Mutating an antibody Fv against a Pseudomonas lipoprotein

The target, a Pseudomonas lipoprotein or one domain of it: MTESKHWTATQTDTLLRVEATVTVANPGVTPLLVPSRIQDKSSNLNLDLVLEQEDGIHLAVMTDKPVVFEKDFGYPVRLVVVLHDGKAIETLRVNAQH

The starting Fv: VH: QVQLQESGPGLVAPSQSLSITCTVSGFSLTRYNVNWVRQPPGKGLEWLGMIWSDGSTSYNSALKSRLSISKDNSKSQVFLKMNSLHTDDTARYYCARFSITSDSYWGQGTTVTVSS VL: DIVLTQSPASLSASVGETVTITCRASGNLRRRVAWYQQKQGKSPQLLVYYTSFLHDGVPSRFSGSGSGTQYSLKINSLQPDDFGSYYCQHLKPPITFGGGTKLEIK

Here is the predicted structure of the unmutated complex.
């Protein structure tokens, strides 16, 4: 199972930034956050956590990697839901900053 | 709001050097990469290179010997220099901030004509 | 390193028709593909990022799809404002663009 920690969601002026650390199965895995196809009525933004495996041989060593999503919104974003394989893994309240 | 704006010389003689400045606002150059792209009249888009947030650079391999990208983080400016200009370097030059997973932002571009 | 072959290079179509533009790559793009529309004299405008996600404000008649080395932009029910040039873009440095598709009114 994919583990993740240190989730934060912050909006500075218009810029929303969502960050975390994701534990991946080997160093050749890159985590990405993308807007989800699945949106629910209770959230301002759903993101999918996607894990991309690079080609080649990689040591089977669990590795922590940062993941970041950034986008400008013309309105306050209040809630971010992070999905992985269709399942919600985090619900984040957005901290507003100036 | 994120904005990029190019400022360049307009007309430059062959064999001389081109210098273009990209001024950015709404984001920090210490956190984002900036790319350079050109478009000759009536032709497609050609990536020239980029400067990473940490100051390292990557270049189009066909043009690498003539290109230099640098920046001043405190002035929010990115600089493109191209040496040994040919008339084929006539193009609209853009700076841009790209993202794999979100929006990309382009300047309006500045036209550079290389002619005697 | 990666070459993008975009087809067709030009296309004439009527309002209301459906068109598909393809972008074929010399290597696996891992869905890191964007599509742009460009009107004459303007900067490229983002339509699609990460293969299939629409930029805010882009009409739902635009759609992107693909995986591996083959990607497509589909435009349903063409409108007058859709005529212009279209480019695919691969987002891993060295960044590359397709050669473009000029979409003209028939």

The site is mostly strand. The target offers a nonpolar stretch from Leu32 to Pro35, alongside charged residues including Arg17, Glu52, Glu70 and Lys71. Numbering runs sequentially along each chain, not by an antibody scheme. Every structure here is modelled, and every effect on binding is calculated rather than measured.

1. What does reversing a charge with heavy-chain R31E do? Result: Predicted affinity falls sharply. In the parent, this CDR-H1 arginine forms a salt bridge with target Glu70 and lies against target Arg17 despite their like charges. The mutant cannot be placed reliably, so repulsion from Glu70 is only a plausible explanation. Arg31 stays.

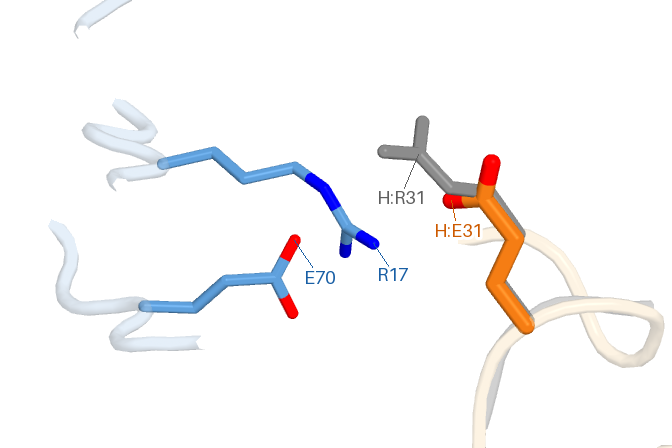
Heavy-chain R31E overlaid on the parent's pose near target Arg17 and Glu70, with the old side chain gray, the new one orange and target residues blue. In every panel, a dashed line is a polar contact in that particular model; the discussion ignores those that don't recur across predictions.

2. How does heavy-chain T101N, in CDR-H3, fare? Result: Predicted binding is improved. Threonine rests against target Leu32, Leu33 and Val34 and hydrogen-bonds to the Leu33 backbone. Asparagine gives up that packing but bonds to the backbones of both Leu33 and target Val68, suggesting that its amide suits the exposed main chain. This mutant becomes the parent.

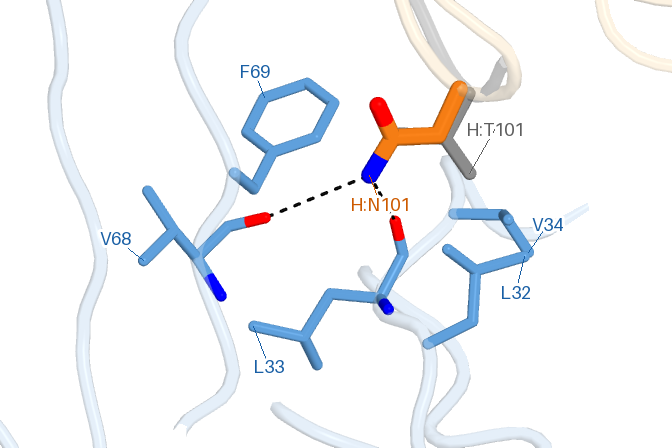
Heavy-chain T101N with target Leu32, Leu33, Val34, Val68 and Phe69.

3. What follows from adding an acid to CDR-L2 with light-chain S52D? Result: Predicted binding is essentially unchanged. Serine's hydrogen bond to target Arg37 becomes a salt bridge, whose attraction may be offset by the cost of taking water away from the charges. Ser52 is kept.

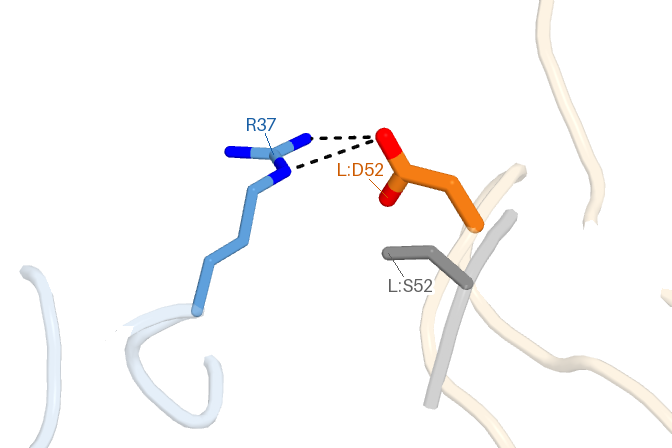
Light-chain S52D with target Arg37.

4. And next door, what about light-chain F53I? Result: Predicted affinity rises greatly. Phenylalanine lies across target Pro35, Ser36 and Arg37, whereas isoleucine meets only Pro35. Light-chain Arg30 also loses its hydrogen bond to the target Gln53 backbone and its salt bridge with target Asp55. These losses do not explain the gain, though a compact side chain may fit the proline better. The mutation is carried forward.

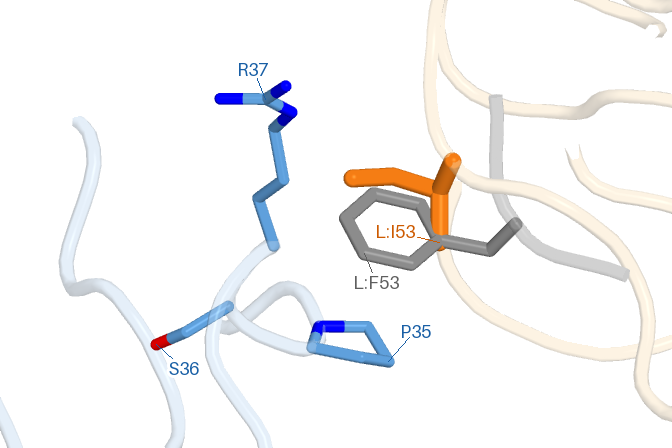
Light-chain F53I with target Pro35, Ser36 and Arg37.

5. Does shortening a CDR-H3 side chain with heavy-chain I100V matter? Result: The mutation is predicted to be harmless but no real help. Both residues only graze target Leu32, so there is probably little to lose. The parent stands.

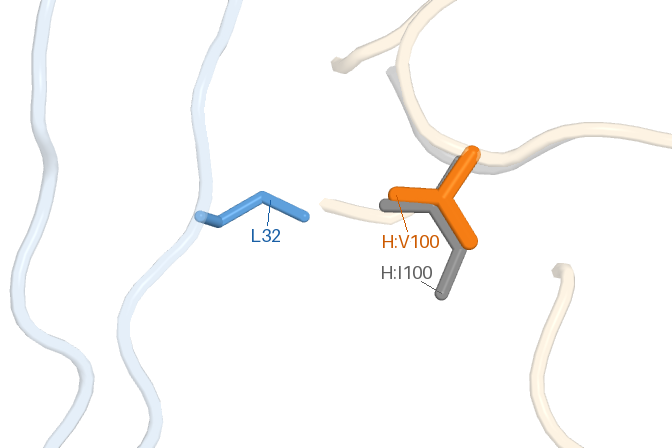
Heavy-chain I100V with target Leu32.

6. What happens when light-chain N28L makes a CDR-L1 position nonpolar? Result: Predicted affinity holds about level. Leucine, like asparagine, merely brushes target Asp55, in a loop that seems to lie at the rim of the site. Asn28 remains.

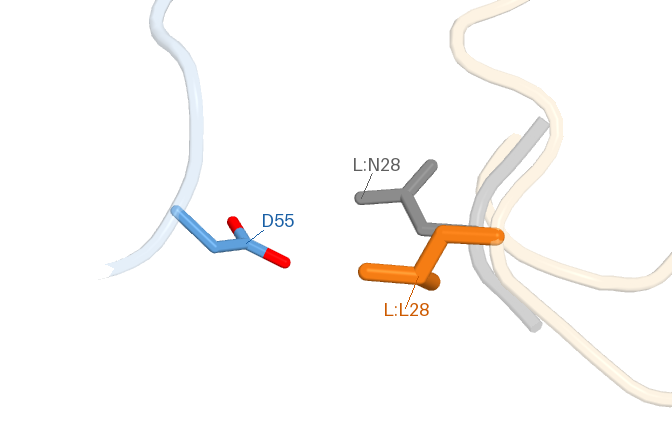
Light-chain N28L with target Asp55.

7. How does a neutral side chain fare in heavy-chain R31L? Result: Predicted binding is reduced. The salt bridge with target Glu70 disappears, and leucine finds no lasting partner, although light-chain Arg30 now leans on target Glu54. That bridge appears to be worth more than relief from the like charge of target Arg17. The arginine is retained.

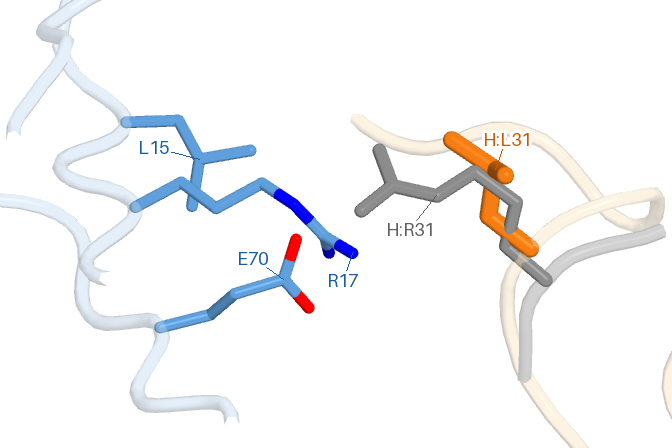
Heavy-chain R31L with target Leu15, Arg17 and Glu70.

8. What if heavy-chain N101V exchanges the amide for a branched hydrocarbon? Result: This is expected to hurt. Valine contacts target Leu32 but has no side-chain group to hydrogen-bond with the target Leu33 backbone. Heavy-chain Asp103 also loses its salt bridge with target Lys71. Packing seems a poor substitute for these polar contacts, and Asn101 stays.

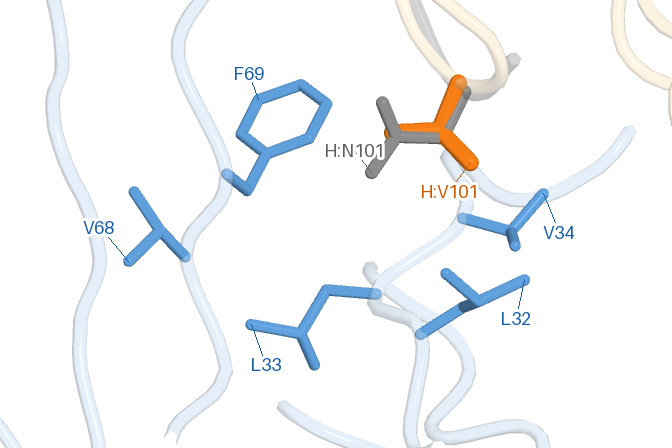
Heavy-chain N101V with target Leu32, Leu33, Val34, Val68 and Phe69.

9. Further along CDR-H3, what does heavy-chain D103L do? Result: Predicted affinity decreases steeply. Aspartate pairs with target Lys71, which leucine cannot do. Losing that pair is a likely cause, but the mutant's position on the target is too uncertain to read new contacts. It is set aside.

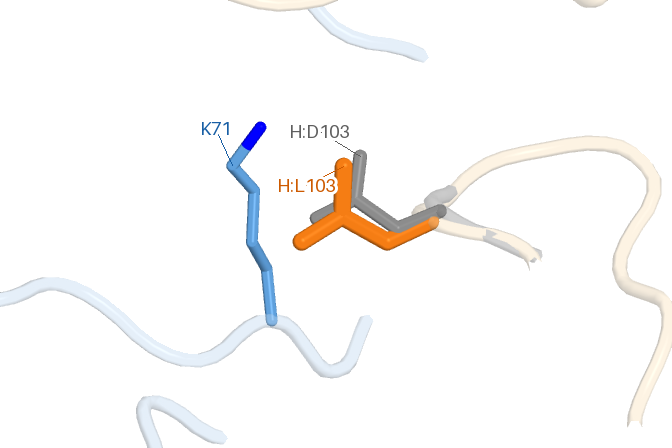
Heavy-chain D103L overlaid on the parent's pose, with target Lys71.

10. What about a framework mutation, light-chain Y49D? Result: It is predicted to be very harmful. Tyrosine sits against target Pro35, and the mutant yields no dependable binding arrangement. A short, charged side chain presumably cannot replace an aromatic face against the proline ring. Tyr49 is kept.

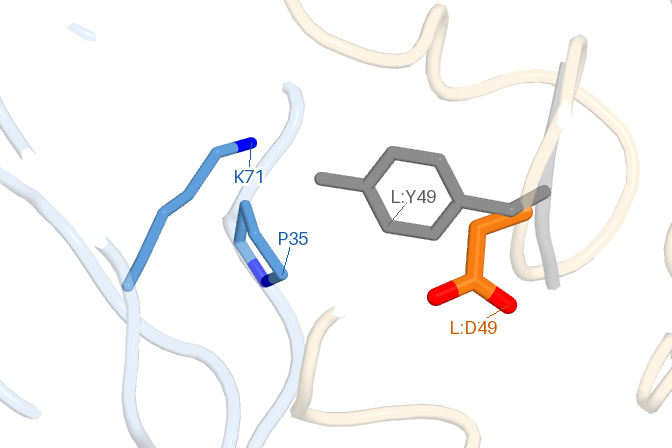
Light-chain Y49D with target Pro35 and Lys71.

11. How does a polar but uncharged residue do in heavy-chain D103Q? Result: Predicted affinity falls. The salt bridge with target Lys71 is gone, and glutamine makes no consistent contact. Heavy-chain Tyr105 gains a hydrogen bond to target Asp72, apparently too little to compensate. Together with the leucine mutant, this suggests that the charge itself matters. Asp103 remains.

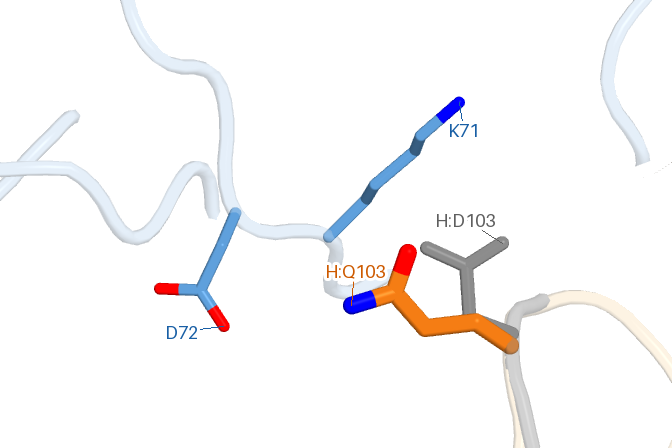
Heavy-chain D103Q with target Lys71 and Asp72.

12. What comes of removing a CDR-L2 side chain with light-chain D56G? Result: Predicted binding is reduced. This aspartate also pairs with target Lys71, while glycine holds no stable contact. Light-chain Arg30 regains its bond to the target Gln53 backbone, yet the lysine seems to favor an acidic partner from each chain. The parent stands.

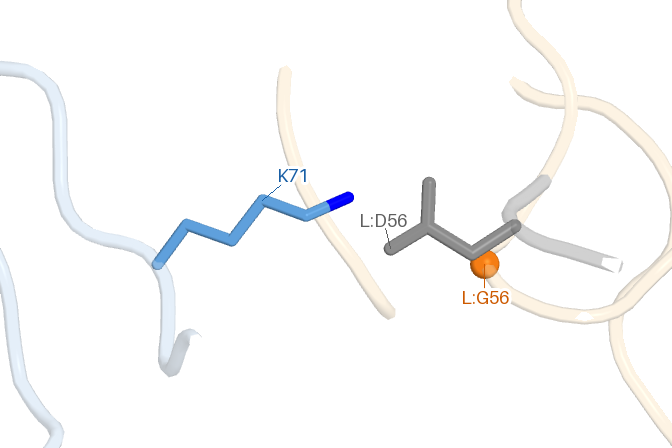
Light-chain D56G with target Lys71.

13. What does a larger ring bring in light-chain Y49W? Result: Predicted affinity falls a long way. Tryptophan still meets target Pro35, but its neighbors' contacts change. Light-chain Tyr50 loses its packing against target Leu32, heavy-chain Ile100 settles against that leucine, and light-chain Arg30 pairs with target Asp55. The extra bulk may disturb the surrounding fit. Tyrosine stays.

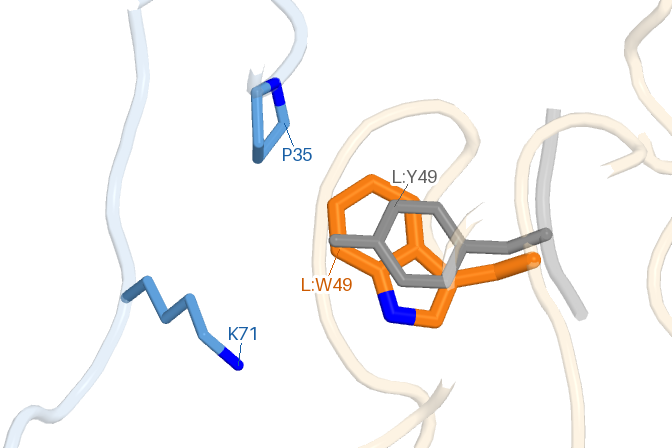
Light-chain Y49W with target Pro35 and Lys71.

14. Back in CDR-H1, how does heavy-chain Y32D fare? Result: Predicted binding is roughly unchanged. A hydrogen bond to target Glu70 gives way to a like charge beside it. Heavy-chain Asp103 also parts from target Lys71, and light-chain Ile53 from target Pro35. Meanwhile, the backbones of heavy-chain Gln1 and Val2 hydrogen-bond to target Thr14 and Asp72 respectively, with Val2 also resting on Asp72. These gains may balance the losses, though the contacts cannot settle that. The mutation is not adopted.

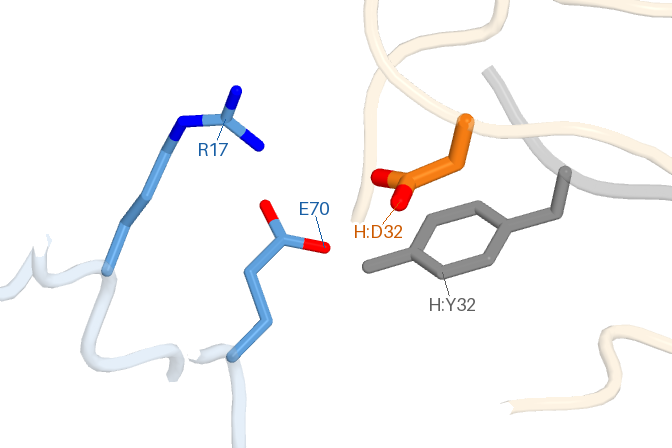
Heavy-chain Y32D with target Arg17 and Glu70.

15. What does heavy-chain R31E do in the present parent? Result: Predicted affinity decreases, plainly but less drastically than in the starting Fv. Glutamate loses the bridge to target Glu70 and forms no persistent contact, even with target Arg17 nearby. As with leucine, the missing bridge is the simplest reading. Arg31 is kept.

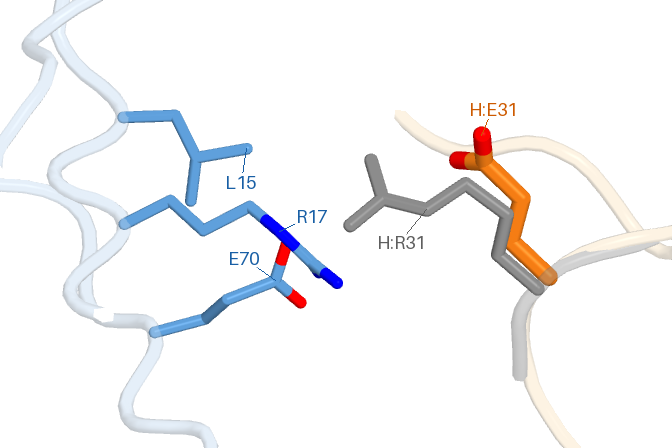
Heavy-chain R31E with target Leu15, Arg17 and Glu70.

16. What happens with an aromatic ring in heavy-chain N101Y? Result: Predicted binding is greatly reduced. Asparagine bonds to the target Leu33 backbone, whereas the mutant has no trustworthy placement. Tyrosine may be too large to sit so close to the strand. The parent is retained.

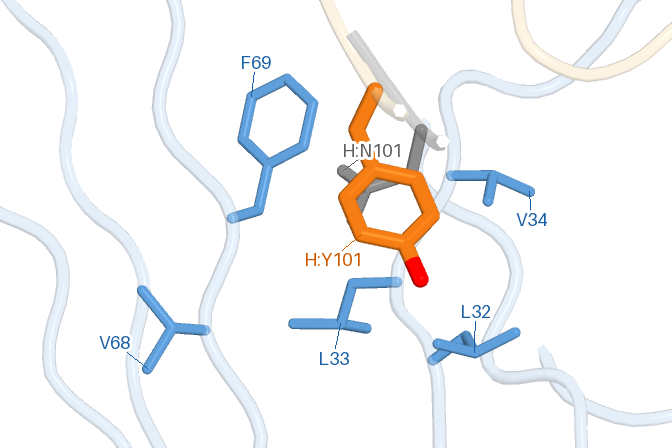
Heavy-chain N101Y with target Leu32, Leu33, Val34, Val68 and Phe69.

The best design carries heavy-chain T101N/light-chain F53I. Its predicted binding is much improved over the start, and its interface is modelled with moderate confidence.

Its sequence: VH: QVQLQESGPGLVAPSQSLSITCTVSGFSLTRYNVNWVRQPPGKGLEWLGMIWSDGSTSYNSALKSRLSISKDNSKSQVFLKMNSLHTDDTARYYCARFSINSDSYWGQGTTVTVSS VL: DIVLTQSPASLSASVGETVTITCRASGNLRRRVAWYQQKQGKSPQLLVYYTSILHDGVPSRFSGSGSGTQYSLKINSLQPDDFGSYYCQHLKPPITFGGGTKLEIK

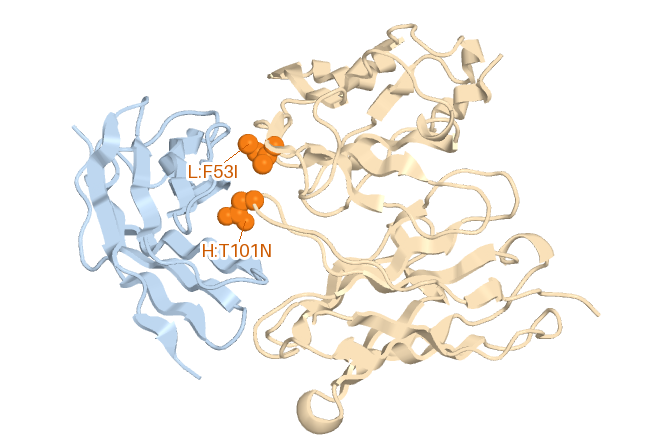
The whole final complex, with the target pale blue, the binder pale orange and side chains that differ from the start as orange spheres.

What, then, does this target want from a binder? Along its nonpolar stretch, the predictions favor a small amide at heavy-chain 101 to bond with the target Leu33 backbone, and light-chain Ile53 and Tyr49 against target Pro35. Around that stretch they favor complementary charges: heavy-chain Arg31 for target Glu70, and heavy-chain Asp103 and light-chain Asp56 for target Lys71.

The final model also has light-chain Arg30, Arg32 and Tyr50 engaging target Glu52, Tyr50 covering target Leu32 and Val34, and heavy-chain Ser102 bonding to the target Glu70 backbone, although no mutant tests these positions. The mutations tried at heavy-chain 32 and 100 and light-chain 28 and 52 make little predicted difference.

The predictions argue against replacing heavy-chain Arg31 or either acidic partner of target Lys71, against valine or tyrosine at heavy-chain 101, and against an acid or a larger ring at light-chain 49.